Student: A methionine on this target is surrounded by side chains from two binder helices. The target is a helix-turn-helix protein from Eubacteriales: MKMRLKACRVQAGMLIKDVAQAIGVSEMTVINWEKGISSPEMVLGLKLSLLYKIPLEYMDFTKEGNKDRRKLA

The starting design is a 90-residue minibinder: PATDAEADAAVDRLAEALRGVVRLDPETGRIMLRAVERARRSPDDRFSSFVRWAREQLRRMRARASGGDRGAYDRALRAAREAVEVRERR

Modelled complex:
Amino acid sequence: MKMRLKACRVQAGMLIKDVAQAIGVSEMTVINWEKGISSPEMVLGLKLSLLYKIPLEYMDFTKEGNKDRRKLA
Amino acid sequence: PATDAEADAAVDRLAEALRGVVRLDPETGRIMLRAVERARRSPDDRFSSFVRWAREQLRRMRARASGGDRGAYDRALRAAREAVEVRERR
């Protein structure tokens, strides 16, 4: 099972602004990652993994995997 | 249909290609190589998801690279595509 980025953040108990501050990116950047509009560079993906305490390979960083497909069902 | 041995061999080829990436971009290359080795033991869907993300990263790195360096990224992209394709055939 792969975890979407929003699920990872919620599991870690963090707000978008907390993540943005910790990683050094804008809140909009975090929002765009979680919506699948963009995906993080690999160095930033590793930082998210360490911040959320979830192994990198368990997380889904792809645009496709993070897009909310439930509205289309 | 692909076997476990064929899937493992495809990951070996991807890891070898990624050593070329490490020479060009040690930080990103080492993260990618280590994560591919860990993902080798992952279920197929997790492996494929990670490698597709790595392919996106390799494309961005290739776009920024000088013409002489693009070959290393092309080899890694090909190996990554093959590794996913083998897993999808299992």
């Amino acid at each position: 099972m792969k975890m979407r980025l929003k699920a990872c953040r919620v599991q870690a108990g963090m707000l978008i602004k907390d993540v943005a501050q910790a990683i050094g990116v804008s809140e909009m950047t975090v929002i765009n990652w979680e919506k699948g509009i963009s995906s993080p560079e690999m160095v930033l993906g590793l930082k998210l993994s360490l911040l959320y305490k979830i192994p990198l390979e368990y997380m889904d960083f792809t645009k496709e995997g993070n897009k909310d497909r439930r509205k289309l069902a | 249909p692909a076997t476990d041995a064929e899937a493992d061999a495809a990951v070996d080829r991807l890891a070898e290609a990624l050593r070329g990436v490490v020479r060009l971009d040690p930080e990103t290359g080492r993260i990618m190589l280590r994560a591919v080795e860990r993902a080798r033991r992952s279920p197929d869907d997790r492996f494929s998801s990670f490698v597709r993300w790595a392919r996106e990263q390799l494309r961005r790195m290739r776009a920024r690279a000088s013409g002489g360096d693009r070959g290393a990224y092309d080899r890694a992209l090909r190996a990554a595509r093959e590794a996913v394709e083998v897993r999808e055939r299992r």

How do they meet?

Tutor: That methionine is target M42, touched by I31 and M32 from the binder's second helix and F50, W53 and Q57 from its third. Nearby, binder arginines pair with target E41 and E57. Every structure and outcome here is computed, with no measurement behind it.

Student: Binder W53 hydrogen-bonds to the backbone of target P40 and lies against M42, G45, L56 and F61. Does W53Y improve recognition?

Tutor: Yes, predicted recognition improves, and this becomes the running best. Tyrosine keeps the P40 bond and touches M42 and F61. The smaller ring may fit more comfortably, though the contacts alone don't explain the gain.

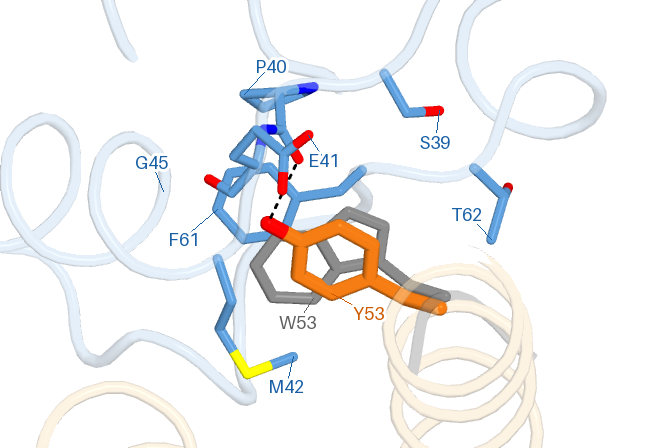
W53Y near target P40, M42 and F61, with the old side chain gray, the new one orange and target residues blue. Here and below, any dashes link polar atoms that lie close in one sampled model; the description keeps to bonds found in a majority of the models.

Student: Binder A35 grazes target L56 and E57. Is A35M affinity-enhancing, affinity-reducing or neutral?

Tutor: Strongly affinity-reducing, by prediction. No reliable complex emerges, perhaps because there is too little room for methionine.

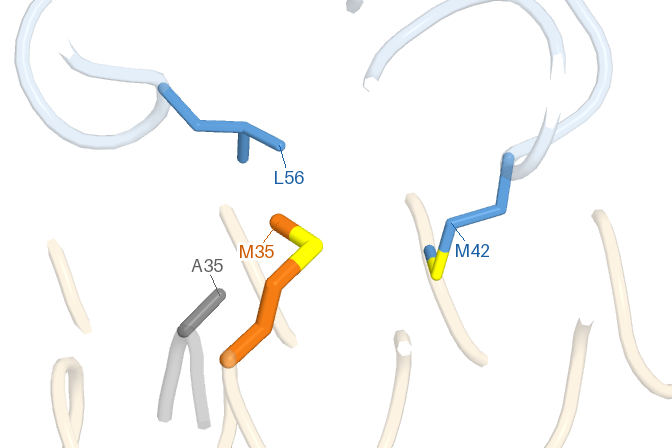
A35M beside target M42 and L56.

Student: Binder L24 has no lasting target contact, D45 brushes target K2, and R46 rests on K2, E57 and Y58. With L24T, D45E and R46Q together, would binding suffer?

Tutor: Yes, predicted binding suffers badly, with no dependable placement. Losing the arginine is a plausible cause, but the substitutions can't be separated.

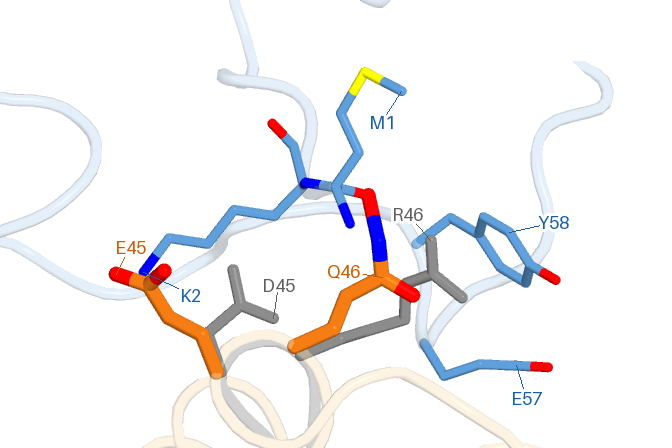
R46Q and D45E near target M1, K2, E57 and Y58.

Student: Binder R60 hydrogen-bonds to the backbone of target S39 and forms a salt bridge with E41. Does R60I improve recognition?

Tutor: No, modelled recognition worsens. Isoleucine makes no lasting contact, presumably lacking the reach and polar tip this loop calls for.

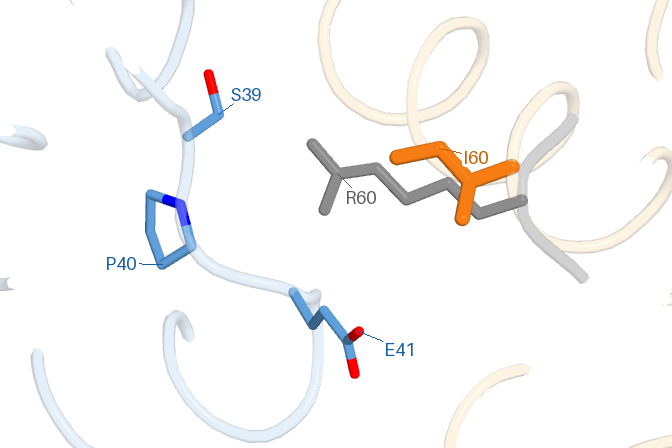
R60I near target S39, P40 and E41.

Student: How would you classify R46F alone, replacing the arginine that lies against target K2, E57 and Y58?

Tutor: As sharply affinity-reducing in the prediction, which finds no convincing arrangement. A rigid, neutral ring probably can't replace a flexible, positive side chain beside acidic E57.

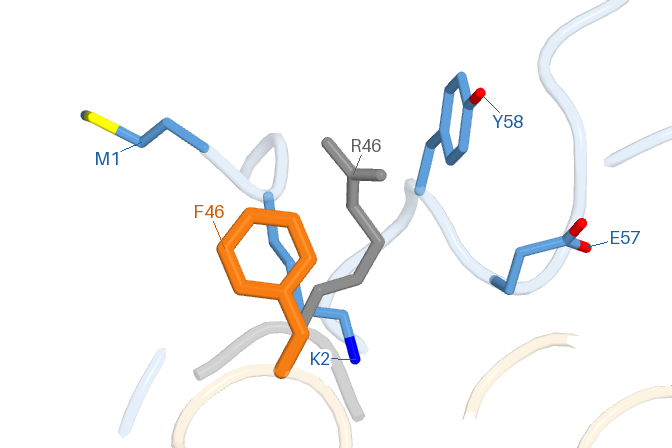
R46F near target K2, E57 and Y58.

Student: Binder E27 leans on target V43. Would binding suffer with E27P?

Tutor: Yes, it is expected to. Proline only skims V43, and its constrained backbone may also disturb the second helix.

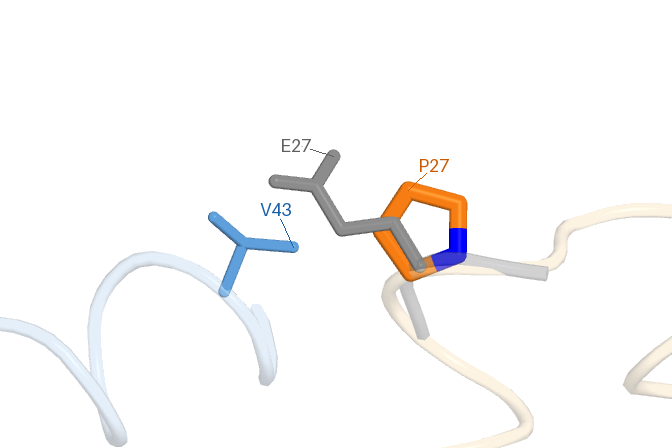
E27P beside target V43.

Student: Binder Q57 touches target E41 and M42 and hydrogen-bonds to the M42 backbone. Does Q57Y improve recognition?

Tutor: No, predicted recognition is far worse, and the binder's placement becomes uncertain. Tyrosine is likely too bulky for a spot where a compact amide meets the backbone.

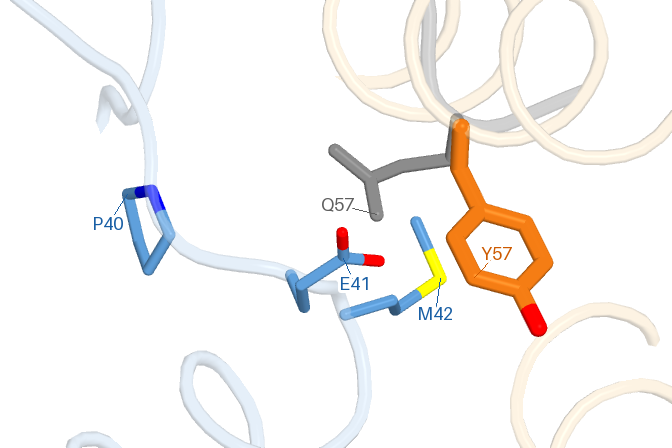
Q57Y laid onto the earlier design's pose, near target P40, E41 and M42.

Student: Binder I31 nestles against target M42, V43 and L46. Which class is I31F?

Tutor: Heavily affinity-reducing, as computed, with no trustworthy complex. Both residues are hydrophobic, so the trouble is probably the ring's size and shape.

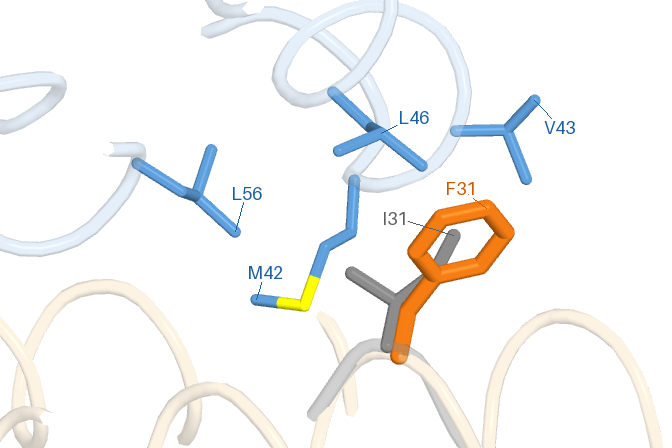
I31F laid onto the earlier design's pose, among target M42, V43, L46 and L56.

Student: Binder Y53 bonds to the backbone of target P40 and touches M42 and F61. Would Y53M harm binding?

Tutor: Yes, severely; the prediction no longer settles on a pose. Tryptophan and tyrosine both offer a flat ring and a hydrogen-bond donor, and methionine presumably falls short because it has neither.

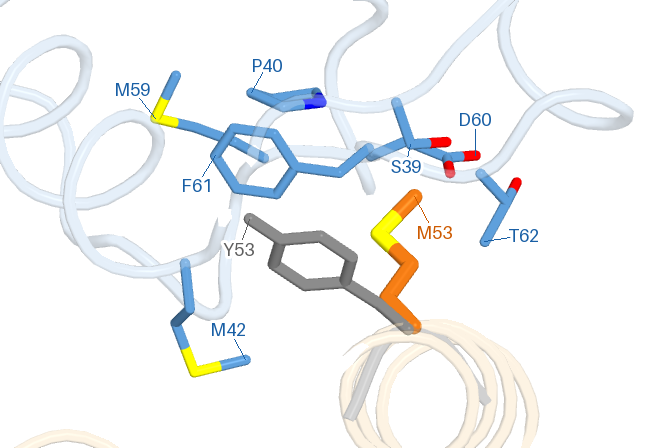
Y53M laid onto the earlier design's pose, near target P40, M42 and F61.

Student: Binder S49 hydrogen-bonds to target K2 and D60 and sits against K2. Does S49N improve recognition?

Tutor: Yes, predicted recognition improves greatly, making this the running best. Asparagine still touches K2 and bonds to D60, but loses the K2 hydrogen bond. Its amide may meet D60 at a better angle, though the contacts don't account for so large a gain.

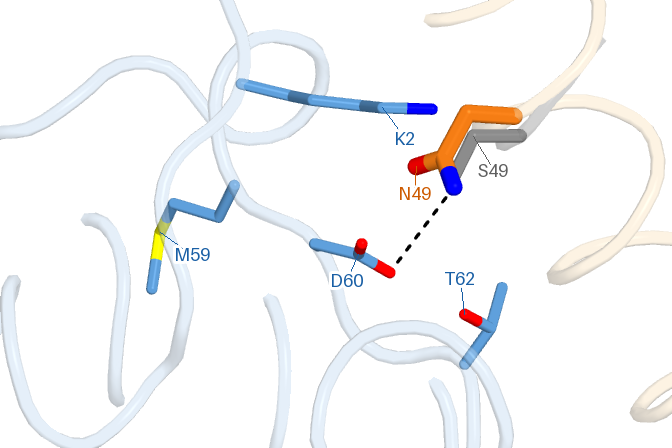
S49N near target K2, D60 and T62.

Student: Binder M32 rests on target M42, A54 just reaches it, and R60 bonds to the S39 backbone. Classify M32L, A54E and R60S together.

Tutor: Strongly affinity-reducing in the model, without a credible pose. Shortening R60 or burying a charge near M42 could contribute, as could the leucine, but none is isolated.

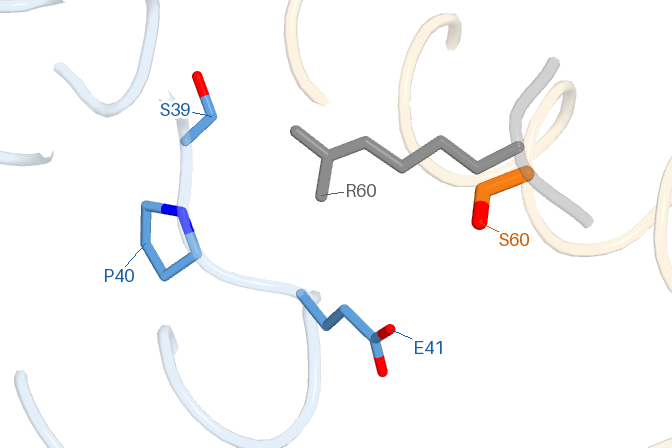
R60S near target S39, P40 and E41.

Student: Binder R46 now touches target E57 and Y58, A54 grazes M42, and E56 hydrogen-bonds to S39. Would binding suffer with R46L, A54E and E56L?

Tutor: Yes, predicted binding falls steeply, and no firm arrangement is found. This fits the other replacements of R46, but A54E also appears in the previous variant, so the cause stays open.

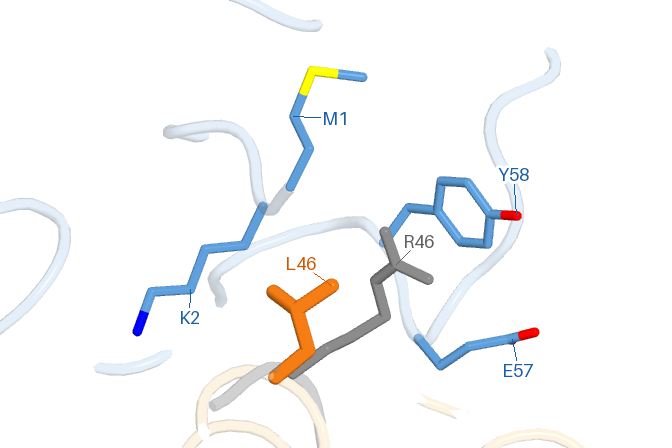
R46L laid onto the earlier design's pose, near target K2, E57 and Y58.

Student: Binder Q57 here bonds to the backbone of target P40 and M42 and touches E41 and M42. Does Q57N improve recognition?

Tutor: Yes, computed recognition improves, and it becomes the running best. Asparagine keeps only the M42 contact and backbone bond, while binder Y53 gains a bond to the backbone of target E41. The shorter amide may let the tyrosine settle closer, consistent with bulk being unwelcome at 57.

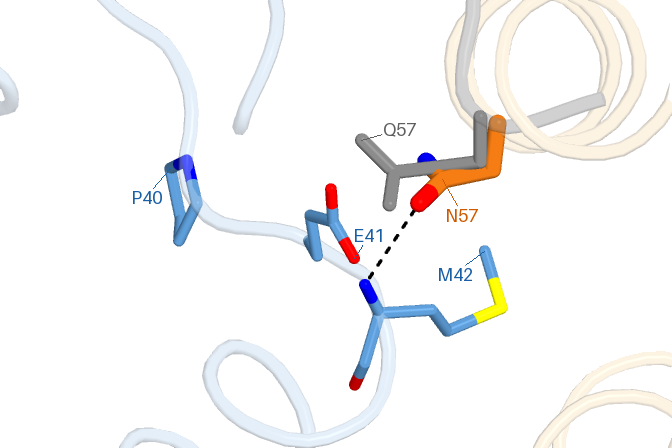
Q57N beside target P40, E41 and M42.

Student: Binder S66 sits in a loop with no lasting target contact. Which class is S66P?

Tutor: Predicted to be about neutral, so the running best stands. Proline doesn't engage the target either, and the loop apparently tolerates it.

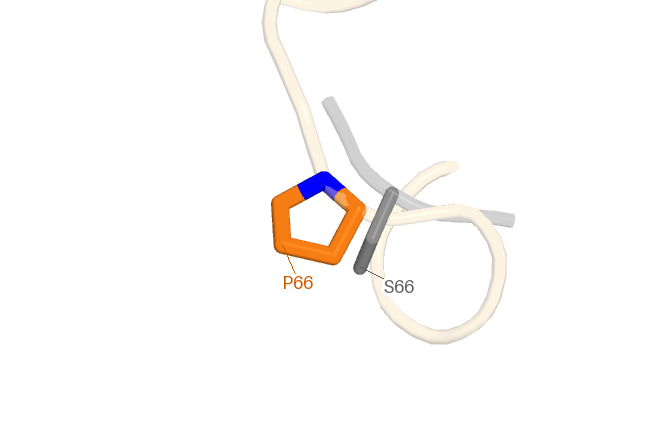
S66P, with no target residue close enough to draw.

Student: Binder D45 brushes target M1, R52 puts its positive charge near the likewise positive K2, and A63 has no lasting contact. Would binding suffer with D45E, R52Q and A63R?

Tutor: No, predicted binding improves, and all three join the running best. Binder E45 forms a salt bridge with target K2, Q52 rests on T62, and R63 stays out of steady contact. Better charge matching around K2 is a reasonable inference, but no single substitution can be credited.

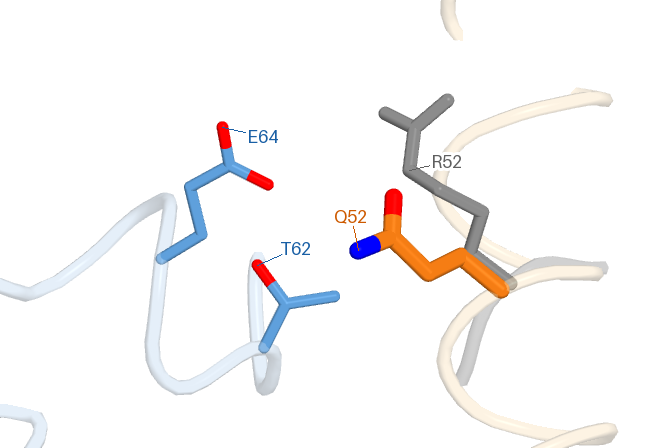
R52Q near target T62 and E64.

Student: Binder Y53 now bonds to the backbone of target P40 and E41 and lies against M42 and F61. Does Y53E improve recognition?

Tutor: No, modelled recognition drops drastically, leaving no reliable complex. Glutamate has no ring, normally can't donate to a backbone carbonyl, and would likely bury a charge among hydrophobic residues.

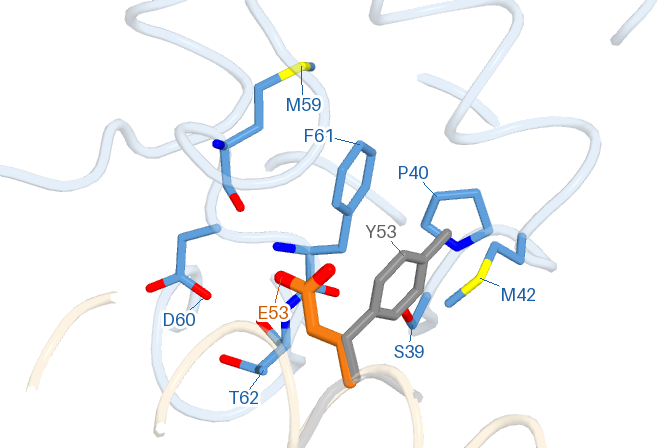
Y53E laid onto the earlier design's pose, near target P40, M42 and F61.

Student: Which design comes out best overall?

Tutor: The one carrying W53Y, S49N, Q57N, D45E, R52Q and A63R, predicted to bind far better than the start, with a confidently modelled interface: PATDAEADAAVDRLAEALRGVVRLDPETGRIMLRAVERARRSPDERFSNFVQYARENLRRMRRRASGGDRGAYDRALRAAREAVEVRERR

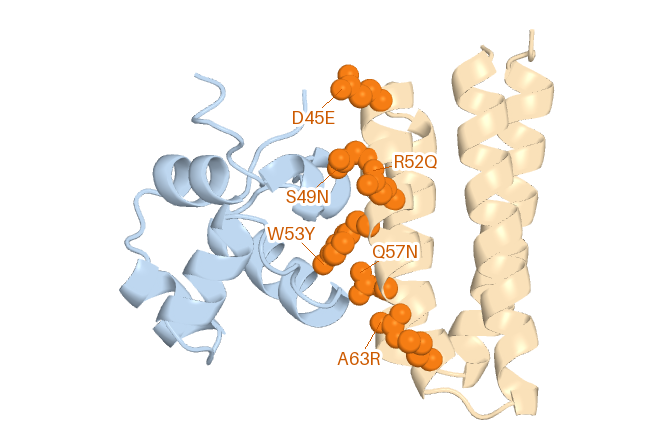
The final complex, with the target pale blue, the binder pale orange and side chains that differ from the start as orange spheres.

Student: So what does this target want from a binder?

Tutor: The predictions favor a snug hydrophobic cover over target M42, V43, L46 and L56, supplied by binder I31, M32 and F50. Position 53 does best with an aromatic hydrogen-bond donor, tyrosine ahead of tryptophan, and 57 with a short amide. Both bond to the target backbone from P40 to M42.

Around that core, they favor asparagine at 49 facing target D60, and arginine at 46 by E57 and Y58 and at 60 by E41. Binder R38 keeps its salt bridge with target E57, though its contribution is untested. Glutamate at 45 and neutral glutamine at 52 appear to suit the region around target K2, with support only as part of a combined change.

They disfavor added bulk at 31, 35 and 57, losing the ring at 53, hydrophobic replacements for the arginines at 46 and 60, and proline at 27.